What makes a minibinder better against an R3H domain-containing protein

The target is an R3H domain-containing protein from the Microgenomates group, and the sequence below may be just one domain of it. R3H domains are generally associated with binding single-stranded nucleic acids.

Target: MPAKKKETNTEVAQKLSEELLILMGVDAKIDVSEDKENQALVINISSDNETGLLIGRHGQTLLSFQAAIGMMLKQKLGEWIRVIVNVGDWRQKEEEHLKDLAESTAERVRTTGEPQPIYNLTPSQRRIVHLTLSEEPDLSTESEGEGEERYLVVKKKEK

The binder is an 87-residue helical minibinder, and this is the first parent sequence.

Starting binder: DDDDDDDEDMREEIRELMRELDMLKEKVDDEAFKRLIKLAMELLKPVIEELEEEEERDDDEDEEDKEENRQFLDFIKMLIKRLAKIQ

Structure prediction before any mutation:
């Protein structure tokens, strides 16, 4: 008996994403591709009229969708696969914003000599700032605080 | 101290979401939406189990996992609100 042909990871992700967008009531187009170099599925979503709804406040809708797809795919596929959801250039702009914030904070540390906090970042945003500054030999970064009030501190490195 | 309180709050939140999904599963007739509700309920179980583990201290990696779980819960809340309006 011939084995049933397995849906590809991209086909499963495409179908699931379409079902979720229908439930959300959003009219959008989905293109799923595989990034084999990074072992990731890239889900590009575009809409003529509803880009803002797809992104949400501070990207909350986009990131919630990404988390849901990732967990649902893990269950359906039986294996972990990284999922990256894009809506327009929001992710690129967010990374540029975080890079600018990191650089301006670094300048304040160098100018004042005093540790400088960055508040109101998510854990993944703190990681981006940390990575941005990790190549600076004179600076270090450290997360402080707990829970939702956790923040990043940029300071000069000790000898 | 506060870490234990946060975990118990999230576990209770998940139990409430599970109850709401279970109620909506009975009200919704669309088979695709029923499948999505069942899948959502199945995925909430591992999130509860993860919260019960004593984790190794790597605060930023643990925080990213918690961030992802929060994002998933936010999606489930949006799903519930949407389904309640469709009825």
């Amino acid at each position: 008996m011939p084995a049933k042909k397995k849906e590809t990871n991209t086909e499963v992700a495409q179908k699931l994403s379409e079902e979720l967008l229908i439930l959300m009531g959003v009219d959008a187009k989905i293109d799923v591709s595989e990034d084999k170099e990074n072992q990731a599925l890239v889900i590009n979503i575009s809409s003529d009229n509803e880009t803002g709804l797809l992104i949400g406040r501070h990207g909350q809708t986009l990131l919630s969708f990404q988390a849901a797809i990732g967990m649902m795919l893990k269950q359906k596929l039986g294996e972990w696969i990284r999922v990256i959801v894009n809506v327009g250039d929001w992710r690129q702009k967010e990374e540029e914003h975080l890079k600018d914030l990191a650089e301006s904070t670094a300048e304040r540390v160098r100018t004042t000599g005093e540790p400088q906090p960055i508040y109101n970042l998510t854990p993944s945003q703190r990681r981006i700032v940390h990575l941005t500054l990790s190549e600076e030999p004179d600076l270090s970064t450290e997360s402080e605080g707990e829970g939702e009030e956790r923040y990043l501190v940029v300071k000069k490195k000790e000898k | 101290d506060d870490d234990d309180d946060d975990d118990e709050d999230m576990r209770e939140e998940i139990r409430e979401l599970m109850r709401e999904l279970d109620m909506l599963k009975e009200k919704v007739d669309d088979e695709a939406f029923k499948r999505l509700i069942k899948l959502a309920m199945e995925l909430l179980k591992p999130v509860i189990e993860e919260l019960e583990e004593e984790e190794e201290r790597d605060d930023d990696e643990d925080e990213e996992d918690k961030e992802e779980n929060r994002q998933f819960l936010d999606f489930i809340k949006m799903l519930i609100k949407r389904l309640a309006k469709i009825q």

The site has two characters. One part is greasy and helical: target L16, L20, I22, L23 and M24 on one stretch, and L63, F65, A67, A68, M71 and M72 on another, with E19 and Q75 among them. The other part is more polar: T122, P123, S124, R126 and R127, plus S143, E146, G147 and R150. Binder helix 2 (F33, R35, L36, L39, L43) lies on the greasy part. Binder helix 3 runs across both, with acidic D60, E63, E64 and E67 at the polar end and F72, F75, M78, L79, R82 and L83 at the greasy end.

Everything here is computed: the complexes are model-generated, and the effects on binding are predictions scored from those models, not lab measurements. Each mutation is tried on the parent sequence, meaning the best design so far.

1. Step 1 is L36->A, in the middle of binder helix 2. The interface with the target after L36->A is plausibly much less stable, so the parent sequence stays. L36 packs on target E19 and L20. In the variant, the model can't settle on a reliable placement for A36. Alanine is much smaller than leucine, so the likely reason is lost greasy contact.

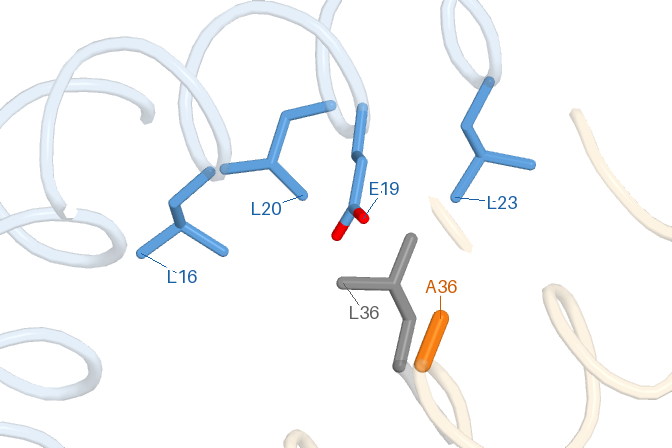
Close-up of L36->A laid onto the earlier design's pose, with the old side chain in gray, the new one in orange, and target L16, E19, L20 and L23 in blue. The close-ups each come from a single predicted structure, whose polar contacts are dashed; only those that persist from model to model count as bonds in the text.

2. Step 2 is E68->Q, on binder helix 3. With the parent sequence as the baseline, E68->Q is predicted to keep affinity for the target about where it was, and it isn't carried forward. E68 rests against target M71, while Q68 makes only slight contact with A67 and W80. Glutamine is about the same size without the charge, so a negative charge probably matters little here.

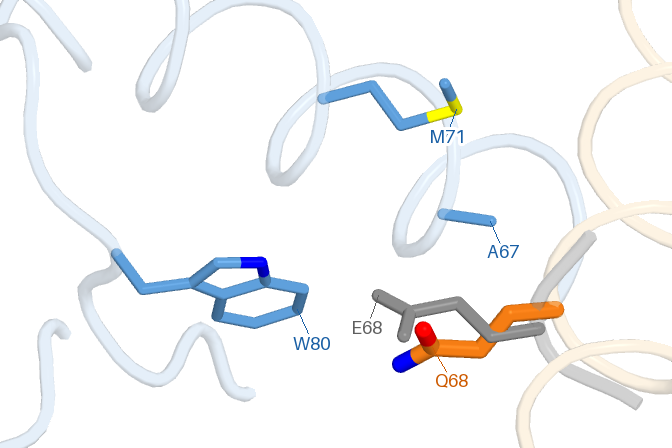
Close-up of E68->Q with target A67, M71 and W80.

3. Step 3 is E64->D, at the polar end of binder helix 3. The modeled complex suggests that E64->D, versus the parent sequence, loosens binding to the target, so the parent stays. E64 forms a salt bridge with target R127 and packs on P123, S124 and R127. D64 holds none of these reliably. The charge is the same but the side chain is shorter, so reach is the probable problem.

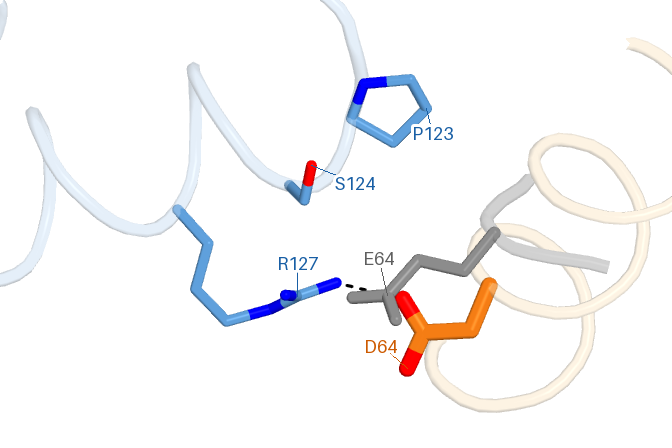
Close-up of E64->D with target P123, S124 and R127.

4. Step 4 is L43->I, on binder helix 2. The interface with the target after L43->I is plausibly more stable, and this variant becomes the parent sequence. Both side chains pack on the same target residues, M71, M72 and Q75. Leucine and isoleucine are equally greasy and differ only in where they branch, so a better fit is a reasonable guess, but the contact list doesn't show it.

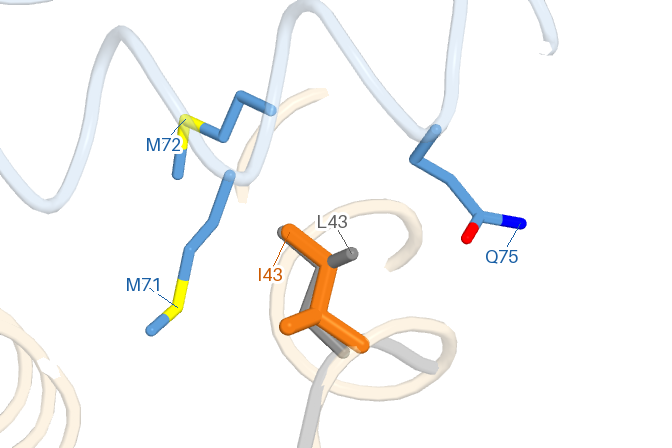
Close-up of L43->I with target M71, M72 and Q75.

5. Step 5 is M78->K, toward the greasy end of binder helix 3. With the new parent sequence as the baseline, M78->K is predicted to lower affinity for the target by a wide margin, so it is dropped. M78 packs on target M24. K78 only grazes M24 and T61, and binder E67 also loses its hydrogen bonds to T122 and S124. A positive charge probably suits this greasy spot badly.

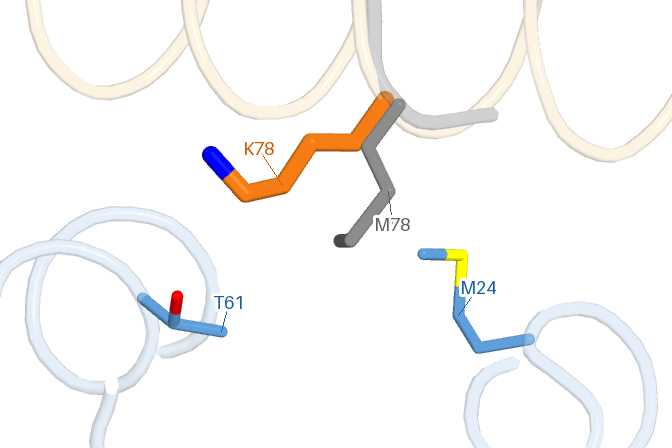
Close-up of M78->K with target M24 and T61.

6. Step 6 is A32->I, on binder helix 2. The modeled complex suggests that A32->I, versus the parent sequence, leaves binding to the target about the same, and the parent stays. Residue 32 packs on target E19 before and after. Nearby, L36 gains contact with L23, and F72 with A67. The extra greasy bulk seems to be tolerated without paying off.

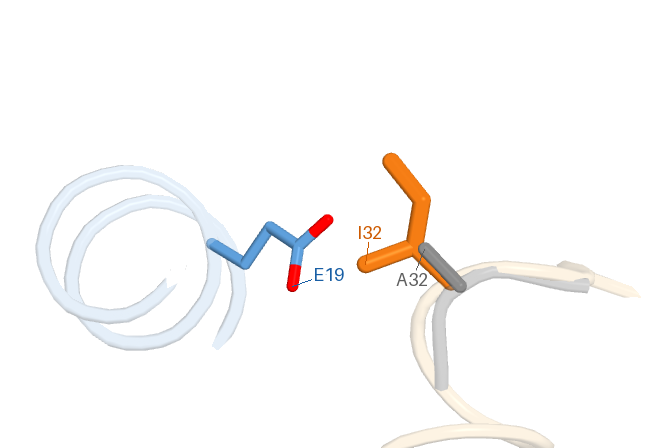
Close-up of A32->I with target E19.

7. Step 7 is E63->Q, at the polar end of binder helix 3. The interface with the target after E63->Q is plausibly about as stable as before, so the parent sequence is unchanged. E63 packs on target P123 and forms salt bridges with R126 and R150. Q63 has no charge, so it keeps only the P123 contact. Binder D60 picks up a salt bridge with R126 and a hydrogen bond to S143, which may compensate.

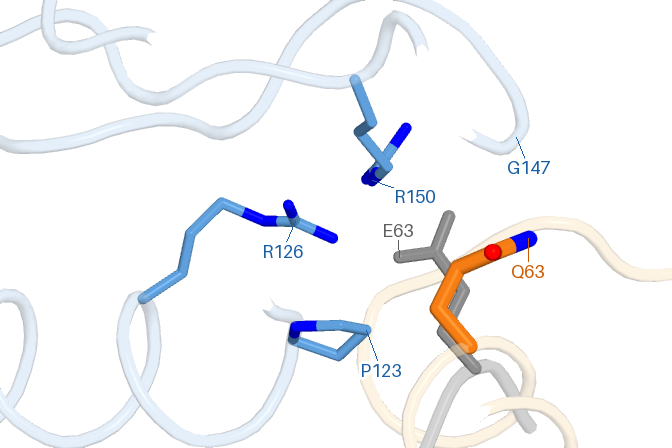
Close-up of E63->Q with target P123, R126, G147 and R150.

8. Step 8 is L79->M, on binder helix 3. With the parent sequence as the baseline, L79->M is predicted to raise affinity for the target, and the variant becomes the new parent, carrying I43 and M79 together. Both L79 and M79 pack on target L23, and binder F72 gains contact with A67. Methionine is greasy like leucine but more flexible, which may help it settle against L23.

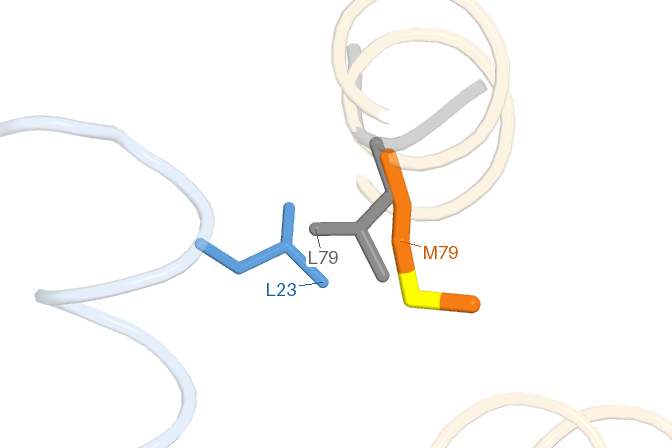
Close-up of L79->M with target L23.

9. Step 9 is Q71->N, on binder helix 3. The modeled complex suggests that Q71->N, versus the parent sequence, leaves binding to the target roughly unchanged, so it isn't kept. N71 still packs on target L63, and the hydrogen bond to S64 survives because it comes from the binder's backbone, not the side chain. Around it, L36 trades E19 and L20 for L23 and M72, and F33 loses I22. The shorter amide seems to do the same job.

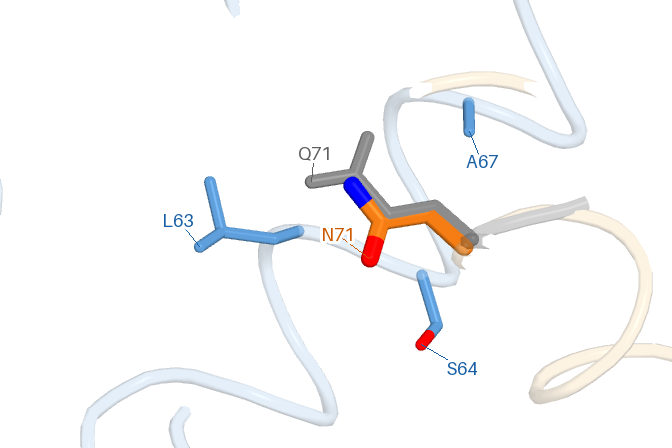
Close-up of Q71->N with target L63, S64 and A67.

10. Step 10 is F33->N, on binder helix 2. The interface with the target after F33->N is plausibly about as stable as before, and the parent sequence stays. F33 packs on target I22 and L23, while N33 has only a faint contact with L23. Binder E64 also loses its contact with P123. Swapping a large aromatic for a small polar residue would normally be expected to cost something, and the contacts don't explain why it doesn't here.

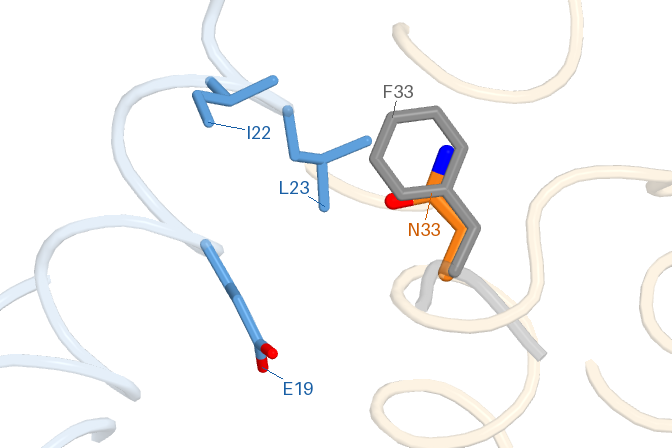
Close-up of F33->N with target E19, I22 and L23.

11. Step 11 is K66->L, on binder helix 3. With the parent sequence as the baseline, K66->L is predicted to hold affinity for the target about level, so nothing is carried forward. Neither K66 nor L66 has a lasting contact with the target. Changing charge to grease probably does little where there is no target surface to meet.

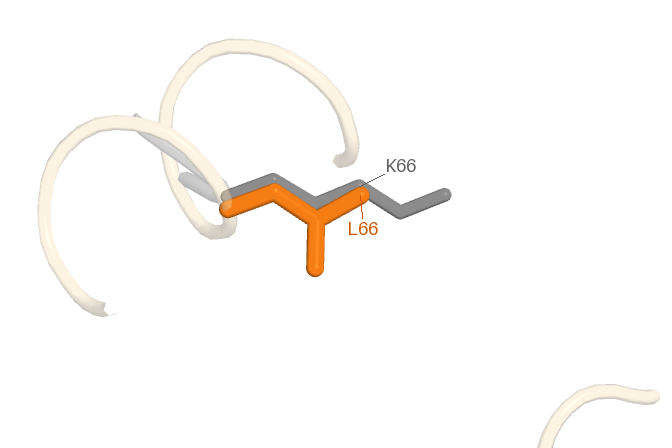
Close-up of K66->L, where no target residue is close enough to be drawn.

12. Step 12 is E63->D, back at the position from step 7. The modeled complex suggests that E63->D, versus the parent sequence, makes little difference to binding to the target, and the parent stays. D63 keeps every contact E63 has: packing on target P123 and salt bridges with R126 and R150. The negative charge is preserved, and the shorter side chain evidently still reaches in the model.

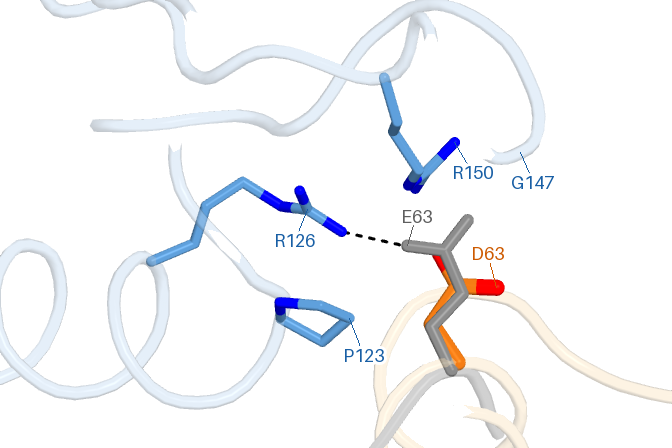
Close-up of E63->D with target P123, R126, G147 and R150.

13. Step 13 is D3->Q, on binder helix 1. The interface with the target after D3->Q is plausibly about as stable as before, so the parent sequence is unchanged. Neither side chain has a steady contact with the target. Removing one negative charge here probably has little to act on.

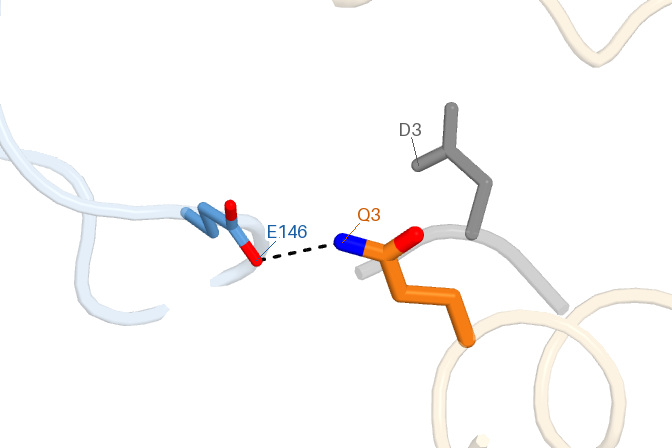
Close-up of D3->Q with target E146.

14. Step 14 is F72->W, on binder helix 3. With the parent sequence as the baseline, F72->W is predicted to lower affinity for the target sharply, and it is rejected. W72 still packs on target A67, A68 and M71, as F72 does. Elsewhere, I43 loses Q75, E64 loses P123 and E67 loses its hydrogen bond to T122, while a few contacts are gained. Tryptophan is larger, so crowding is a plausible cause, though the contacts at residue 72 itself don't show it.

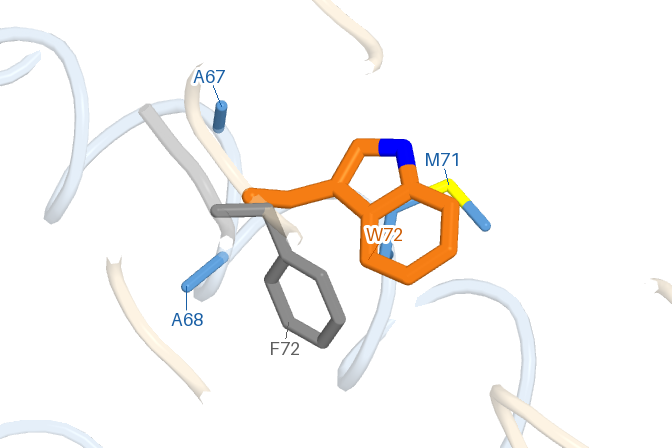
Close-up of F72->W with target A67, A68 and M71.

15. Step 15 is I43->Y, at the position changed in step 4. The modeled complex suggests that I43->Y, versus the parent sequence, loosens binding to the target severely, so I43 stays. I43 packs on target M71, M72 and Q75, but Y43 keeps only M71. Binder L39 also loses K76, and F72 loses A67. Tyrosine is bulkier and carries a polar hydroxyl, so it probably fits this spot poorly.

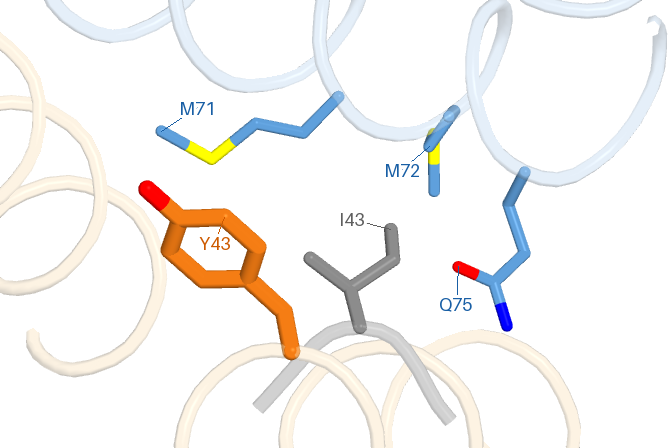
Close-up of I43->Y with target M71, M72 and Q75.

16. Step 16 is D1->K, in the loop at the start of the binder. The interface with the target after D1->K is plausibly about as stable as before, and the parent sequence stays. D1 sits near target E146, negative beside negative. K1 removes that clash of charges but finds no lasting contact of its own, which may be why nothing is gained.

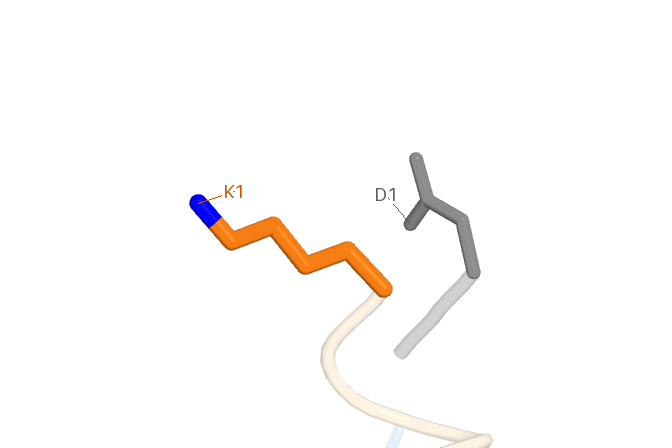
Close-up of D1->K with the old binder laid onto the new pose, where no target residue is close enough to be drawn.

17. Step 17 is E42->V, on binder helix 2. With the parent sequence as the baseline, E42->V is predicted to keep affinity for the target about the same, so it isn't adopted. Both E42 and V42 pack on target Q75. The charge seems dispensable here, and the greasy replacement brings no visible advantage.

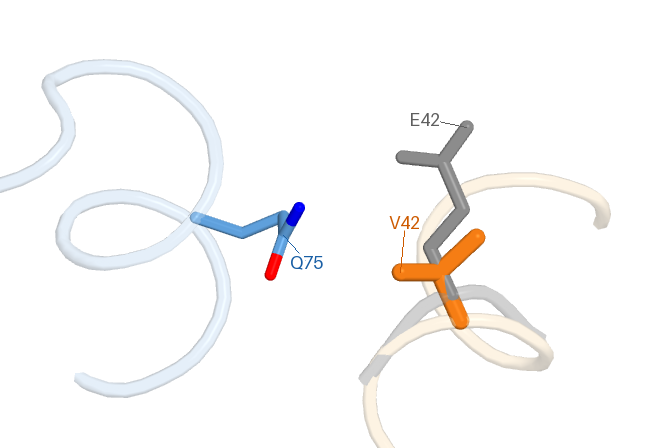
Close-up of E42->V with target Q75.

18. Step 18 is E68->K, back at the position from step 2. The modeled complex suggests that E68->K, versus the parent sequence, leaves binding to the target much as it was, and the parent stays. E68 packs on target M71, whereas K68 touches A67 and M71 only lightly, and F72 loses A67. Even reversing the charge changes little, which fits a side chain of minor importance.

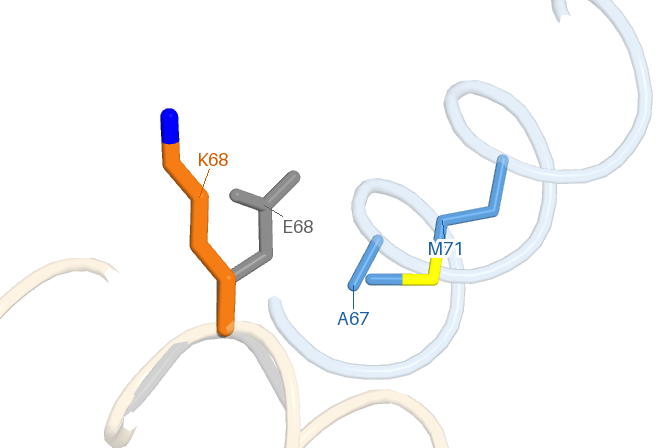
Close-up of E68->K with target A67 and M71.

The best design overall is the parent sequence from step 8, which is the starting binder with L43->I and L79->M. It is predicted to bind far better than the start.

Final binder: DDDDDDDEDMREEIRELMRELDMLKEKVDDEAFKRLIKLAMEILKPVIEELEEEEERDDDEDEEDKEENRQFLDFIKMMIKRLAKIQ

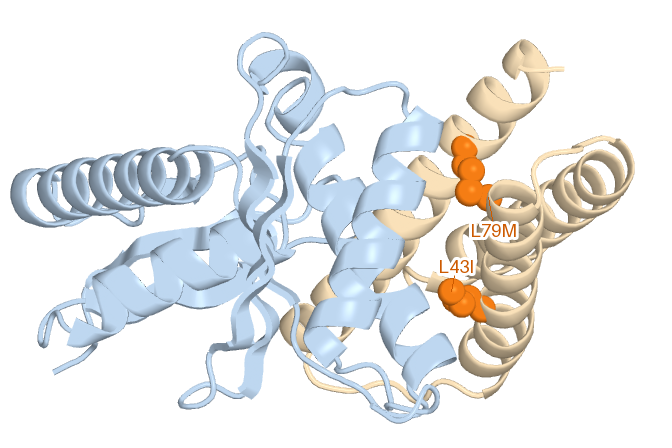
The whole final complex, with the target in pale blue, the binder in pale orange, and the side chains that differ from the start shown as orange spheres.

So what does this target want from a binder? The predictions favor a greasy face across helices 2 and 3, with the right shape as well as the right chemistry. Position 36 wants a side chain with leucine's bulk against target E19 and L20, not alanine. Position 43 favors isoleucine over leucine against M71, M72 and Q75, and tyrosine should be avoided. Position 72 favors phenylalanine over tryptophan. Position 78 wants an uncharged greasy residue near M24, not lysine, and position 79 favors methionine over leucine against L23. Not every greasy contact counts equally, since F33 can become asparagine at little predicted cost.

At the polar end, position 64 wants glutamate, whose length lets it reach R127 where aspartate doesn't. Position 63 is more forgiving: glutamate, aspartate and glutamine all come out about even. D60 and E67 make polar contacts there too, and R35 pairs with target E19, but none of these three is mutated directly, so their importance is only inferred. The same goes for L39, F75, R82 and L83 on the greasy side.

Positions 1, 3, 32, 42, 66, 68 and 71 tolerate the changes tried, so they look like poor places to hunt for large gains. The two mutations that help are both small changes from one greasy side chain to another at positions already touching the target. The predictions favor that kind of fine-tuning over adding bulk or charge to the greasy core.